Student: The target is a FERM domain-containing protein from Entamoeba histolytica: MTKVVTMRIRFPKTYPVIYKTLRVDGELTVKASIEFIAEALHMPPEDGIGLYLPSAKKWLDNGTTLATYQEDIGEEVCLIHF

The starting nanobody, numbered sequentially along its chain, is: EVQLVESGGGLVQPGGSLRLSCAASGRTDNIDTMGWYRQAPGKGRELVAGIQAADGRTGYADSVKGRFTISRDNAKNTLYLQMNSLRPEDTAVYYCAFDDIIIIRPGPDYYKYWGQGTLVTVSS

The predicted pose of the binder on its target:
């Protein structure tokens, strides 16, 4: 059974949304997830953008799966530039 | 499927006020966010204000903060934009949009419904 990670993302002001709820295949890496988010919103690919947990003051590692962070993701996740 | 119809646009003097309405019909039970967007002549479409269906949390573009208020009447299935202290740079076609959550497995599955737009002109 594939793990599903649900998260609420706050977006940079260059994006066409402010907040979105996502349901993401938890076997995807953080990097792959960011790329698919951009594709969904018709945004160009960007260097230097990542997922950040403001509650833990922690960047999510691009090479790590979202499921690894599932217990940490209980609040807002930010899509921001480094 | 969701159908959206905007109304309330018109000609107004600088400093004036206008209230836009967006009437929604169809299945709205899976909608994650609702928002107002605008497109001025020769420019791209930009987000003005958004509201989340589940908890009513709002967000605004910096250019309209303190002047515009987004709200929703769940009983009438209607989204509103109250626009105060209007300026000539607010002149645009205003669109409402309702959209689903984003599902990623692994590719994205995402849909956004748009109205036809309502024109707001702010001019002396």
């Amino acid at each position: 059974m594939t793990k599903v990670v649900t998260m609420r993302i706050r977006f940079p002001k260059t994006y066409p949304v402010i907040y979105k709820t996502l349901r993401v295949d938890g076997e995807l890496t953080v990097k792959a997830s960011i790329e698919f988010i951009a594709e969904a919103l018709h945004m160009p690919p960007e260097d230097g953008i990542g997922l950040y947990l403001p509650s833990a003051k922690k960047w999510l590692d691009n090479g790590t799966t979202l499921a690894t962070y599932q217990e940490d993701i209980g609040e807002e996740v930010c899509l921001i530039h480094f | 499927e969701v159908q959206l119809v905007e109304s309330g646009g018109g000609l107004v003097q600088p400093g004036g006020s206008l209230r836009l309405s967006c009437a929604a019909s169809g299945r709205t039970d899976n909608i994650d966010t609702m928002g107002w967007y605008r497109q001025a002549p020769g420019k791209g479409r930009e987000l003005v204000a958004g509201i989340q269906a589940a908890d009513g949390r709002t967000g605004y573009a910096d250019s309209v903060k303190g002047r515009f208020t987004i709200s929703r009447d769940n009983a009438k299935n209607t989204l509103y934009l109250q626009m105060n202290s209007l300026r000539p740079e607010d002149t645009a076609v205003y669109y409402c949009a309702f959209d689903d959550i984003i599902i990623i497995r692994p590719g994205p599955d995402y849909y956004k419904y748009w109205g036809q737009g309502t024109l707001v002109t702010v001019s002396s």

Tutor: The structures and outcomes discussed here are all computed predictions, and real binding may differ.

Student: What happens with the binder changes Q52F, I102E and G107K?

Tutor: This mutant is predicted to bind far more weakly. In the starting design, our parent, I102 in CDR3 rests against target K20, L22, A40 and L41, while Q52 in CDR2 hydrogen-bonds to target R8. Glutamate would bring a charge into a largely greasy patch, and phenylalanine cannot make that hydrogen bond. The mutant has no reliable placement on the target, so these reasons are inferences.

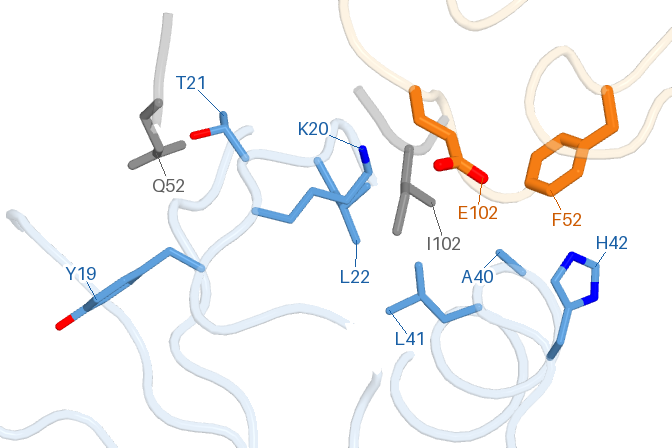
Binder changes I102E and Q52F near target Y19, K20, L22 and L41, with old side chains in gray, new ones in orange and target residues in blue. Each close-up shows one of several predicted models, with close polar atoms joined by dashes; the text goes by what most predictions agree on, which may be fewer bonds.

Student: How about T33S, I103Y and G107I?

Tutor: Predicted binding is much weaker, so the parent stays. All three original residues sit at the fringe: T33 in CDR1 grazes target Y19 and K20, I103 grazes target R23, and G107 target F36. Such light contacts explain little, and no dependable new ones emerge. Glycine may permit a bend in CDR3 that isoleucine resists.

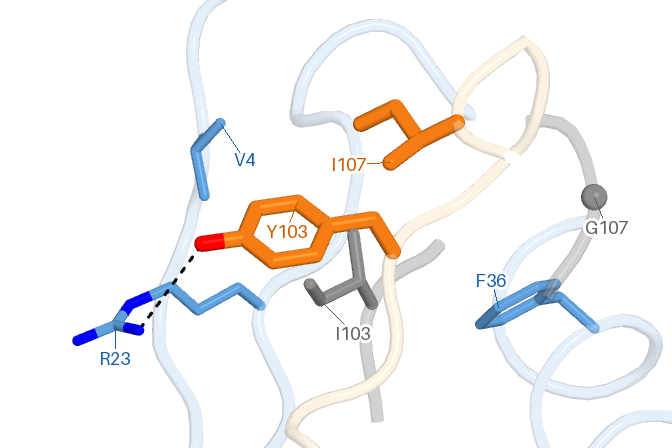
Binder changes I103Y and G107I with target V4, R23 and F36.

Student: And I104F, P108W and Y110L, all in CDR3?

Tutor: The mutant is expected to bind far more weakly. The parent's residues cover a target helix, with I104 against target F36 and I37, P108 against target F36, E39 and A40, and Y110 against target A40 and L41. The new arrangement is uncertain, but two bulky rings could crowd the helix, while leucine offers less reach than tyrosine.

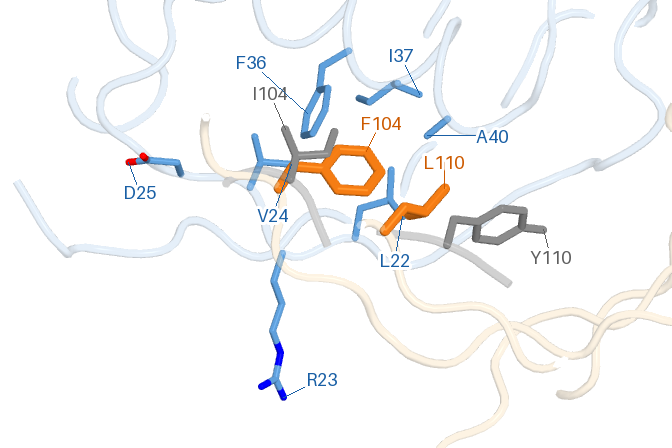
Binder changes I104F and Y110L beside target V24, F36, I37 and A40.

Student: What does G107K do with K112L?

Tutor: Together they weaken predicted binding sharply, leaving no trustworthy complex. In the parent's CDR3, G107 only skims target F36, and K112 skims target P16 and V17, so lost contacts hardly account for it. The glycine may matter for loop shape, though its effect cannot be separated from that of removing the charge at 112.

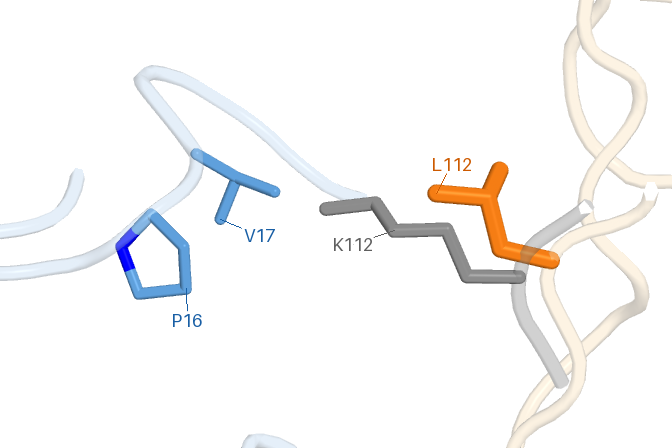
Binder change K112L next to target P16 and V17.

Student: What about G50L, I102S and G107M?

Tutor: Again the prediction is for far weaker binding. Besides its side-chain packing, binder I102 makes backbone hydrogen bonds with target T21 and R23, pairing like a neighboring strand in a sheet. Small, polar serine would probably support that pairing less well. Two glycines also gain bulk, including G50 in CDR2 near target I18, and where the mutant sits is unclear.

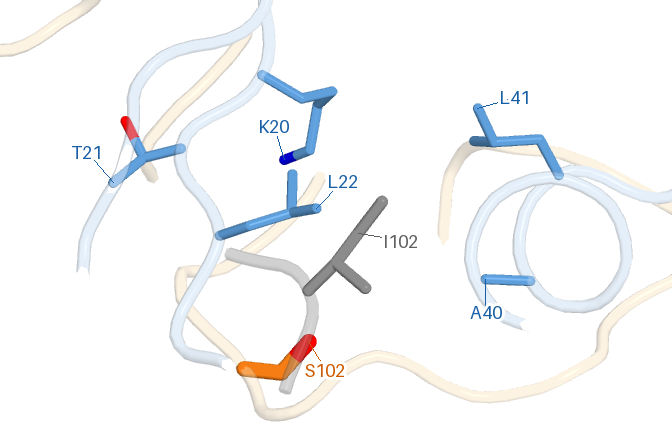
Binder change I102S, laid onto the parent's pose, with target K20, T21, L22, A40 and L41.

Student: Suppose the changes are G59M, I102F and P108N.

Tutor: That mutant is predicted to bind much more weakly, with no settled position. Phenylalanine keeps 102 hydrophobic, but its flat ring may fit between target L22 and L41 less well than isoleucine. P108N exchanges a rigid ring resting on the target helix for a polar group, and G59M adds bulk where CDR2 brushes target I18. Any of them could contribute.

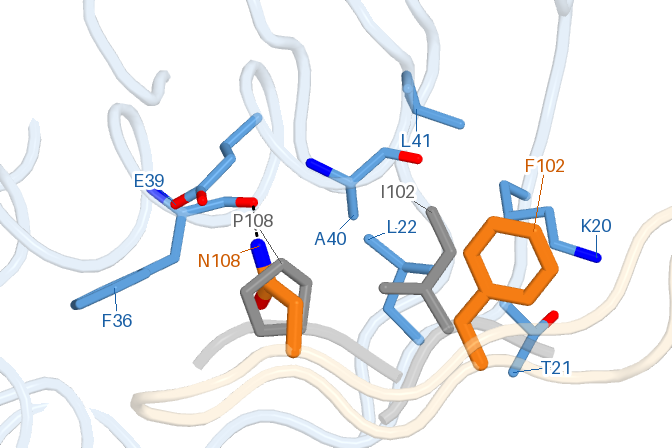
Binder changes I102F and P108N with target L22, F36, E39, A40 and L41.

Student: How do I104M and Y110N fare?

Tutor: Modelled binding is far weaker. The parent's I104 lies against target V24, F36 and I37 while its backbone bonds to target R23 and D25. Flexible methionine may hold that geometry less firmly, and asparagine could hardly cover target K20, A40 and L41 as Y110 does. There is no reliable mutant structure to check this against.

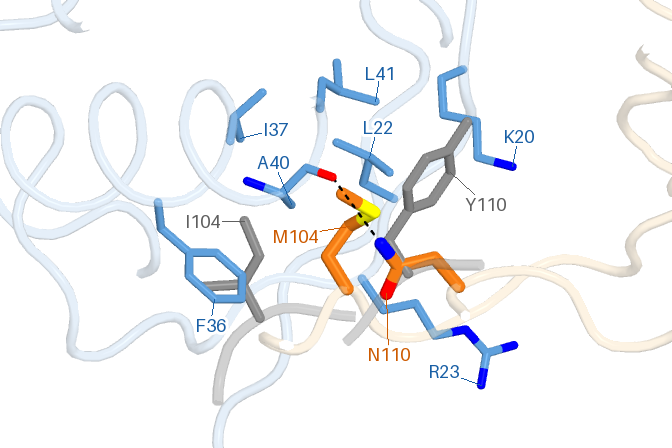
Binder changes I104M and Y110N among target K20, F36, I37, A40 and L41.

Student: What comes of Q52Y, I104Q and P106V?

Tutor: They are expected to make binding much weaker, and the new contacts are unresolved. Glutamine at 104 would put an amide against a hydrophobic surface, probably with few hydrogen-bond partners. Valine at 106 replaces a proline that rests on target L28 and F36 and may shape the loop. Tyrosine at 52 could also disturb the bond to target R8.

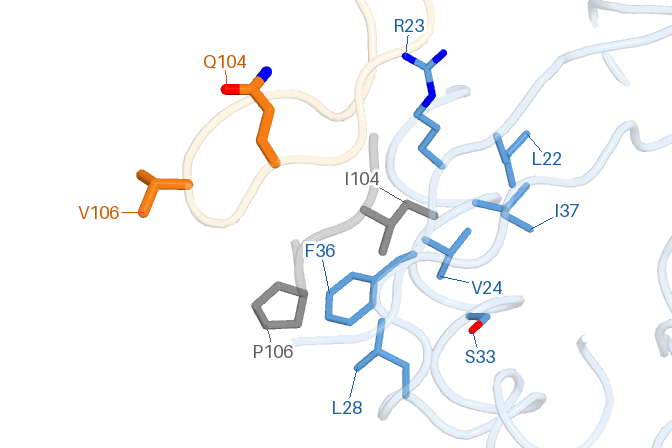
Binder changes I104Q and P106V, laid onto the parent's pose, with target V24, L28, F36 and I37.

Student: And R57E with I103D?

Tutor: This pair is predicted to bind far more weakly, without a convincing bound arrangement. Binder R57 in CDR2 is near target R8, and binder I103 near target R23, so acids might seem suitable. But R57 also forms a salt bridge with target E76 and leans on target R8 and Y19. Reversing its charge may trade one repulsion for another, and aspartate is generally poor at supporting a strand.

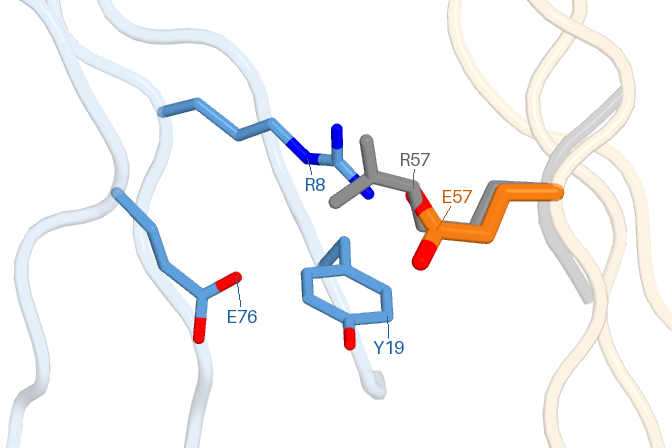
Binder change R57E, laid onto the parent's pose, with target R8, Y19 and E76.

Student: What happens with D99E and I104V?

Tutor: The mutant is predicted to bind more tightly and becomes the parent. E99 in CDR3 retains the salt bridge to target K20 with a longer side chain. V104 keeps the backbone bonds to target R23 and D25 and the packing against target V24, F36 and I37, and adds target L22. Both preserve the original chemistry, which may let the fit adjust, but neither can be credited alone.

Elsewhere, binder Q52 gains a hydrogen bond to the backbone of target Y19, and binder I103 settles against target R23. In the framework, L47 gives up target V17 and I18 and gains target Y15, while Y37 loses its bond to the backbone of target P16.

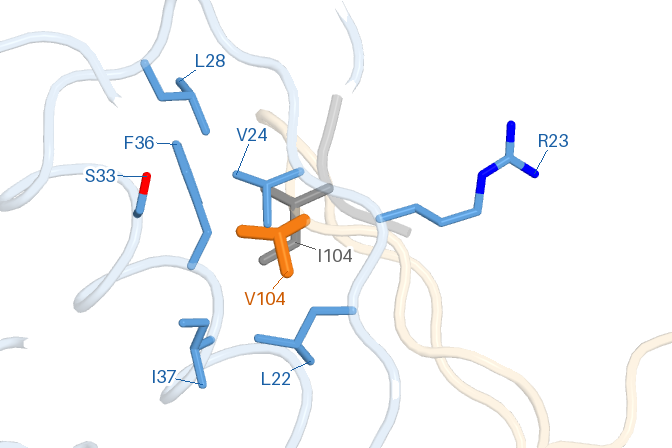
Binder change I104V with target L22, R23, V24, F36 and I37.

Student: From that parent, what about D32M, I51W and D100N?

Tutor: Expected binding falls steeply, and no reliable complex emerges. The parent's D32 in CDR1 forms a salt bridge with target K20 and hydrogen-bonds to the side chain and backbone of target T21, roles methionine cannot fill. D100N alters a residue whose backbone bonds to target K20. Binder I51 has no steady target contact, so any harm from tryptophan may arise within the nanobody.

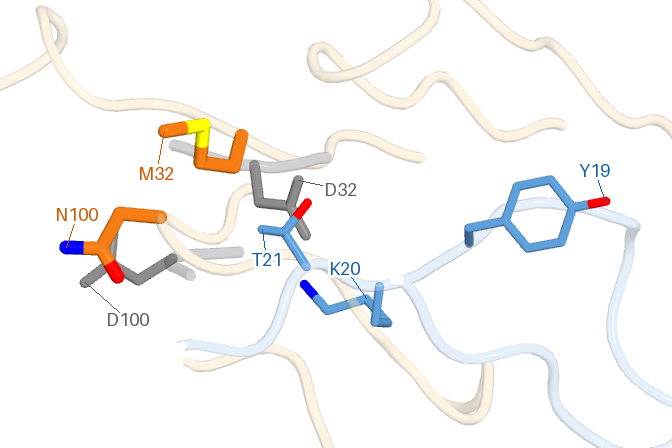
Binder changes D32M and D100N, laid onto the parent's pose, with target Y19, K20 and T21.

Student: How about T33I, D100G and V104I?

Tutor: Binding is predicted to be tighter, so this is the new parent, with E99 carried along. Where threonine only grazed target Y19 and K20, I33 nestles against target V17 and K20, plausibly suiting the valine and the lysine's hydrocarbon stem. Restored I104 keeps the backbone pairing and helix contacts but drops target L22.

G100 loses the backbone bond to target K20, and binder D32 loses its salt bridge to that lysine. Better packing at 33 or a freer loop at 100 may outweigh these losses, though the changes are not isolated.

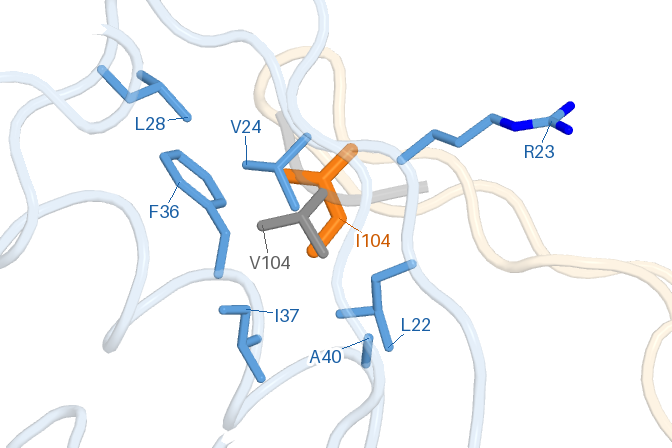
Binder change V104I with target L22, V24, F36 and I37.

Student: What do G59L, I101G and R105N give?

Tutor: A mutant predicted to bind far more weakly, so the parent is kept. Binder I101 in CDR3 lies across target T21, L22 and R23, and glycine would remove that cover and could loosen the paired strand. Binder G59 and R105 only brush target P16 and D25, respectively. With the mutant's placement uncertain, the changes there cannot be cleared either.

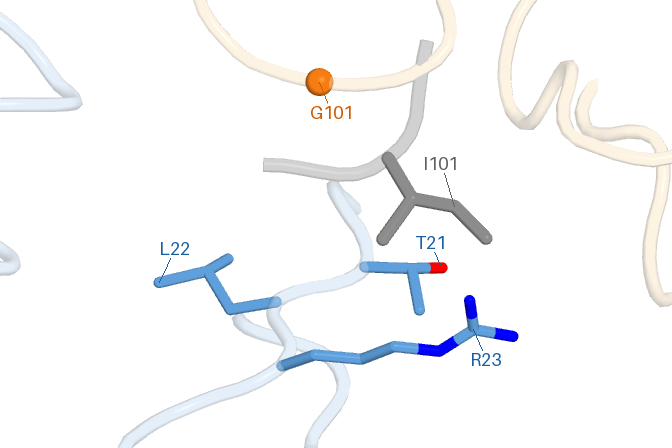
Binder change I101G, laid onto the parent's pose, with target T21, L22 and R23.

Student: And D55L with I101S?

Tutor: Much weaker binding is expected, with no dependable structure for the complex. In this parent, D55 in CDR2 hydrogen-bonds to target Y19, which a leucine side chain cannot do. Serine at 101 would cover much less of the target strand than isoleucine, so the mutant may lose support in two places.

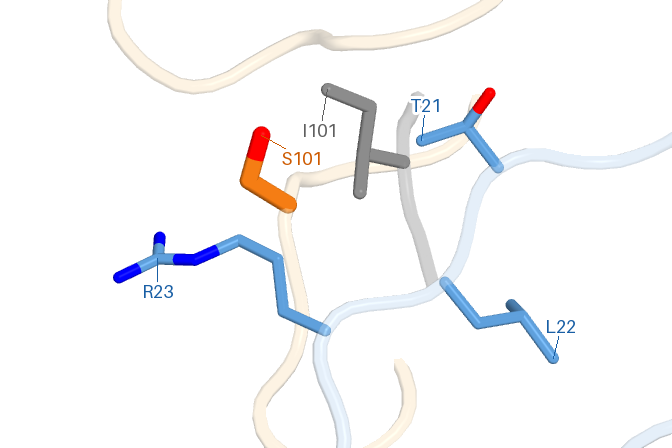
Binder change I101S beside target T21, L22 and R23.

Student: What about D32L, G59K and E99P?

Tutor: These also leave predicted binding far weaker. Leucine would give up the hydrogen bonds from D32 to target T21, and proline would remove the salt bridge from E99 to target K20 while constraining the base of CDR3. Lysine adds bulk and charge near target P16. All this is inferred from the parent, since the mutant cannot be placed with confidence.

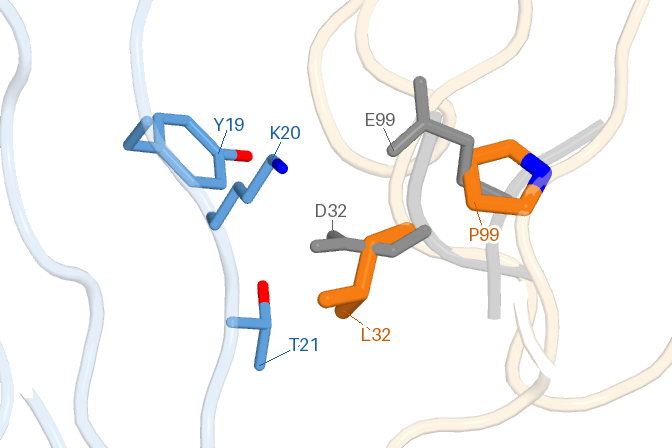
Binder changes D32L and E99P, laid onto the parent's pose, with target Y19, K20 and T21.

Student: How does G50L do with I101S?

Tutor: It is predicted to bind far more weakly. Here the new contacts are available: L50 presses against target P16 and V17, where glycine only skimmed P16, and binder P108 gains target F36. But S101 scarcely reaches target T21 and R23, binder I103 loses its packing on target R23, and binder I33 loses target V17. The added contacts apparently fail to repay a looser hold on the strand, and L50 may itself displace I33.

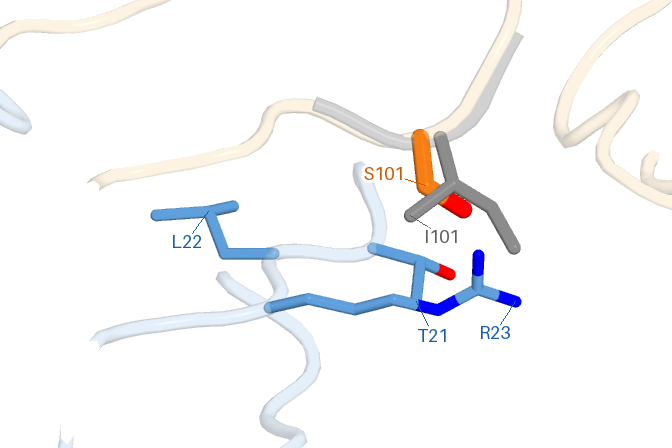
Binder change I101S with target T21, L22 and R23.

Student: And D55L with I102Y?

Tutor: Computed binding is much weaker. Y102 keeps isoleucine's backbone bonds and its contacts with target K20 and L22, and reaches target A40 and L41, which I102 no longer packs against in this parent. Binder Y110 gains target A40 too, so contacts here do not explain the drop.

However, L55 exchanges the hydrogen bond to target Y19 for contact with target R8. Binder R57 loses target I18 and its salt bridge to target E76, and binder I33 loses target V17. Disturbing CDR2 is one plausible cost.

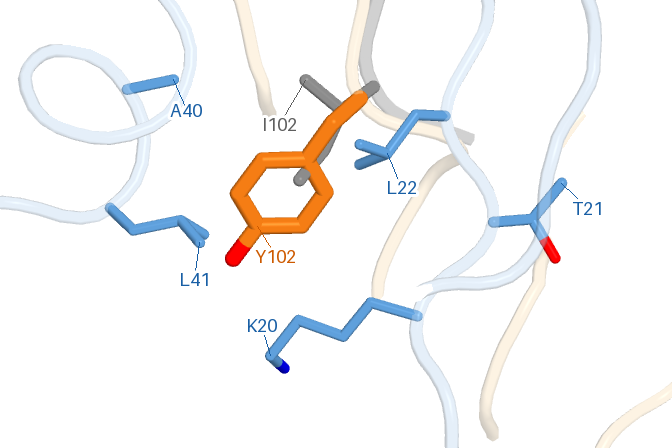
Binder change I102Y among target K20, T21, L22, A40 and L41.

Student: What if I102Y comes with G59S?

Tutor: That mutant is also predicted to bind far more weakly, and its position is unresolved. Binder D55 is intact here, which raises the suspicion that tyrosine is too bulky for the site by target K20 and L22. Yet every mutant replacing binder G59, now at the edge of target P16, has also fared poorly, so either change could be responsible.

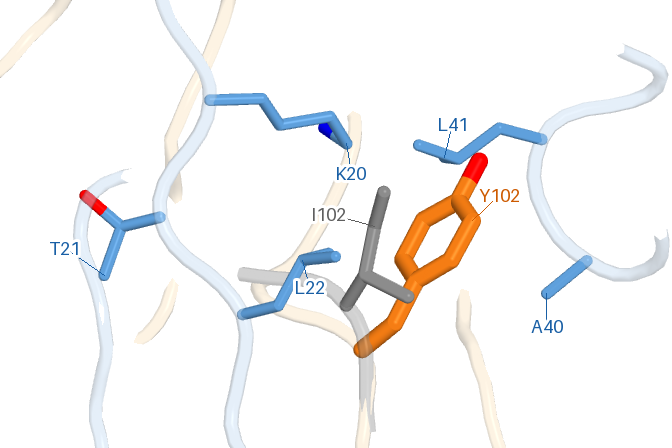
Binder change I102Y near target K20, L22, A40 and L41.

Student: What happens with A54E, R57I and P106G?

Tutor: The mutant is predicted to bind far more weakly, so the parent stays. In the parent's CDR2, A54 only grazes target R8 and Y19, while R57 leans on target I18 and Y19 and pairs with target E76. Glutamate at 54 might attract target R8, and isoleucine at 57 would remove a like charge beside it, but the salt bridge to target E76 would go. Glycine at 106 would uncover target L28 and F36 and could slacken CDR3. The new contacts are too uncertain to show which loss matters most.

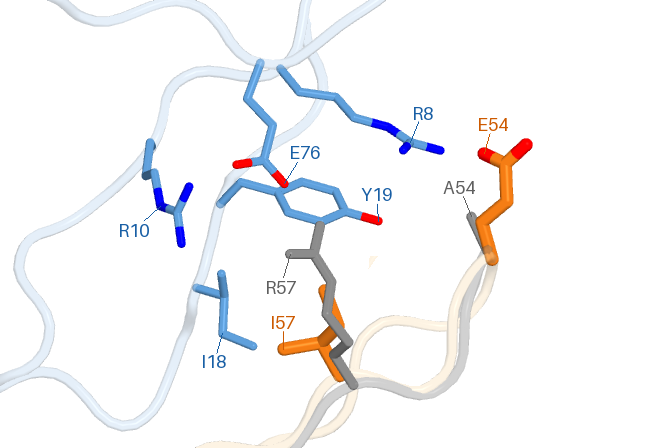
Binder changes A54E and R57I, laid onto the parent's pose, with target R8, I18, Y19 and E76.

Student: Which design is best overall?

Tutor: The parent carrying T33I, D99E and D100G, with position 104 back at isoleucine. It is predicted to bind far more tightly than the start, although confidence in its modelled interface is only moderate. Its sequence is: EVQLVESGGGLVQPGGSLRLSCAASGRTDNIDIMGWYRQAPGKGRELVAGIQAADGRTGYADSVKGRFTISRDNAKNTLYLQMNSLRPEDTAVYYCAFEGIIIIRPGPDYYKYWGQGTLVTVSS

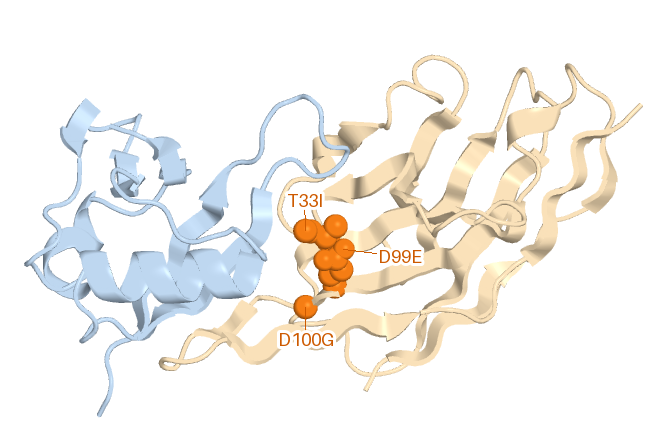
The whole final complex, with the target pale blue, the binder pale orange and side chains that differ from the start as orange spheres.

Student: So what does this target want from a binder?

Tutor: The predictions favor a CDR3 that pairs with the target strand, through backbone bonds from binder 102 and 104 to target T21, R23 and D25. They favor branched hydrophobic side chains along it: isoleucine at 101 to 103, and isoleucine or valine at 104, facing target V24, F36 and I37. Binder prolines 106 and 108 extend that cover over the helix.

Around this core, the favored design has isoleucine at 33 against target V17 and K20, glutamate at 99 pairing with target K20, and glycine at 100. Its polar anchors are binder D32 to target T21, binder Q52 and D55 to target Y19, and binder R57 to target E76.

The predictions disfavor mutants that shrink 101, put polar or aromatic residues at 102 to 104, strip those anchors, or replace glycines 50, 59 and 107. Because every mutant combines changes, these preferences are firmer as a pattern than at any single position.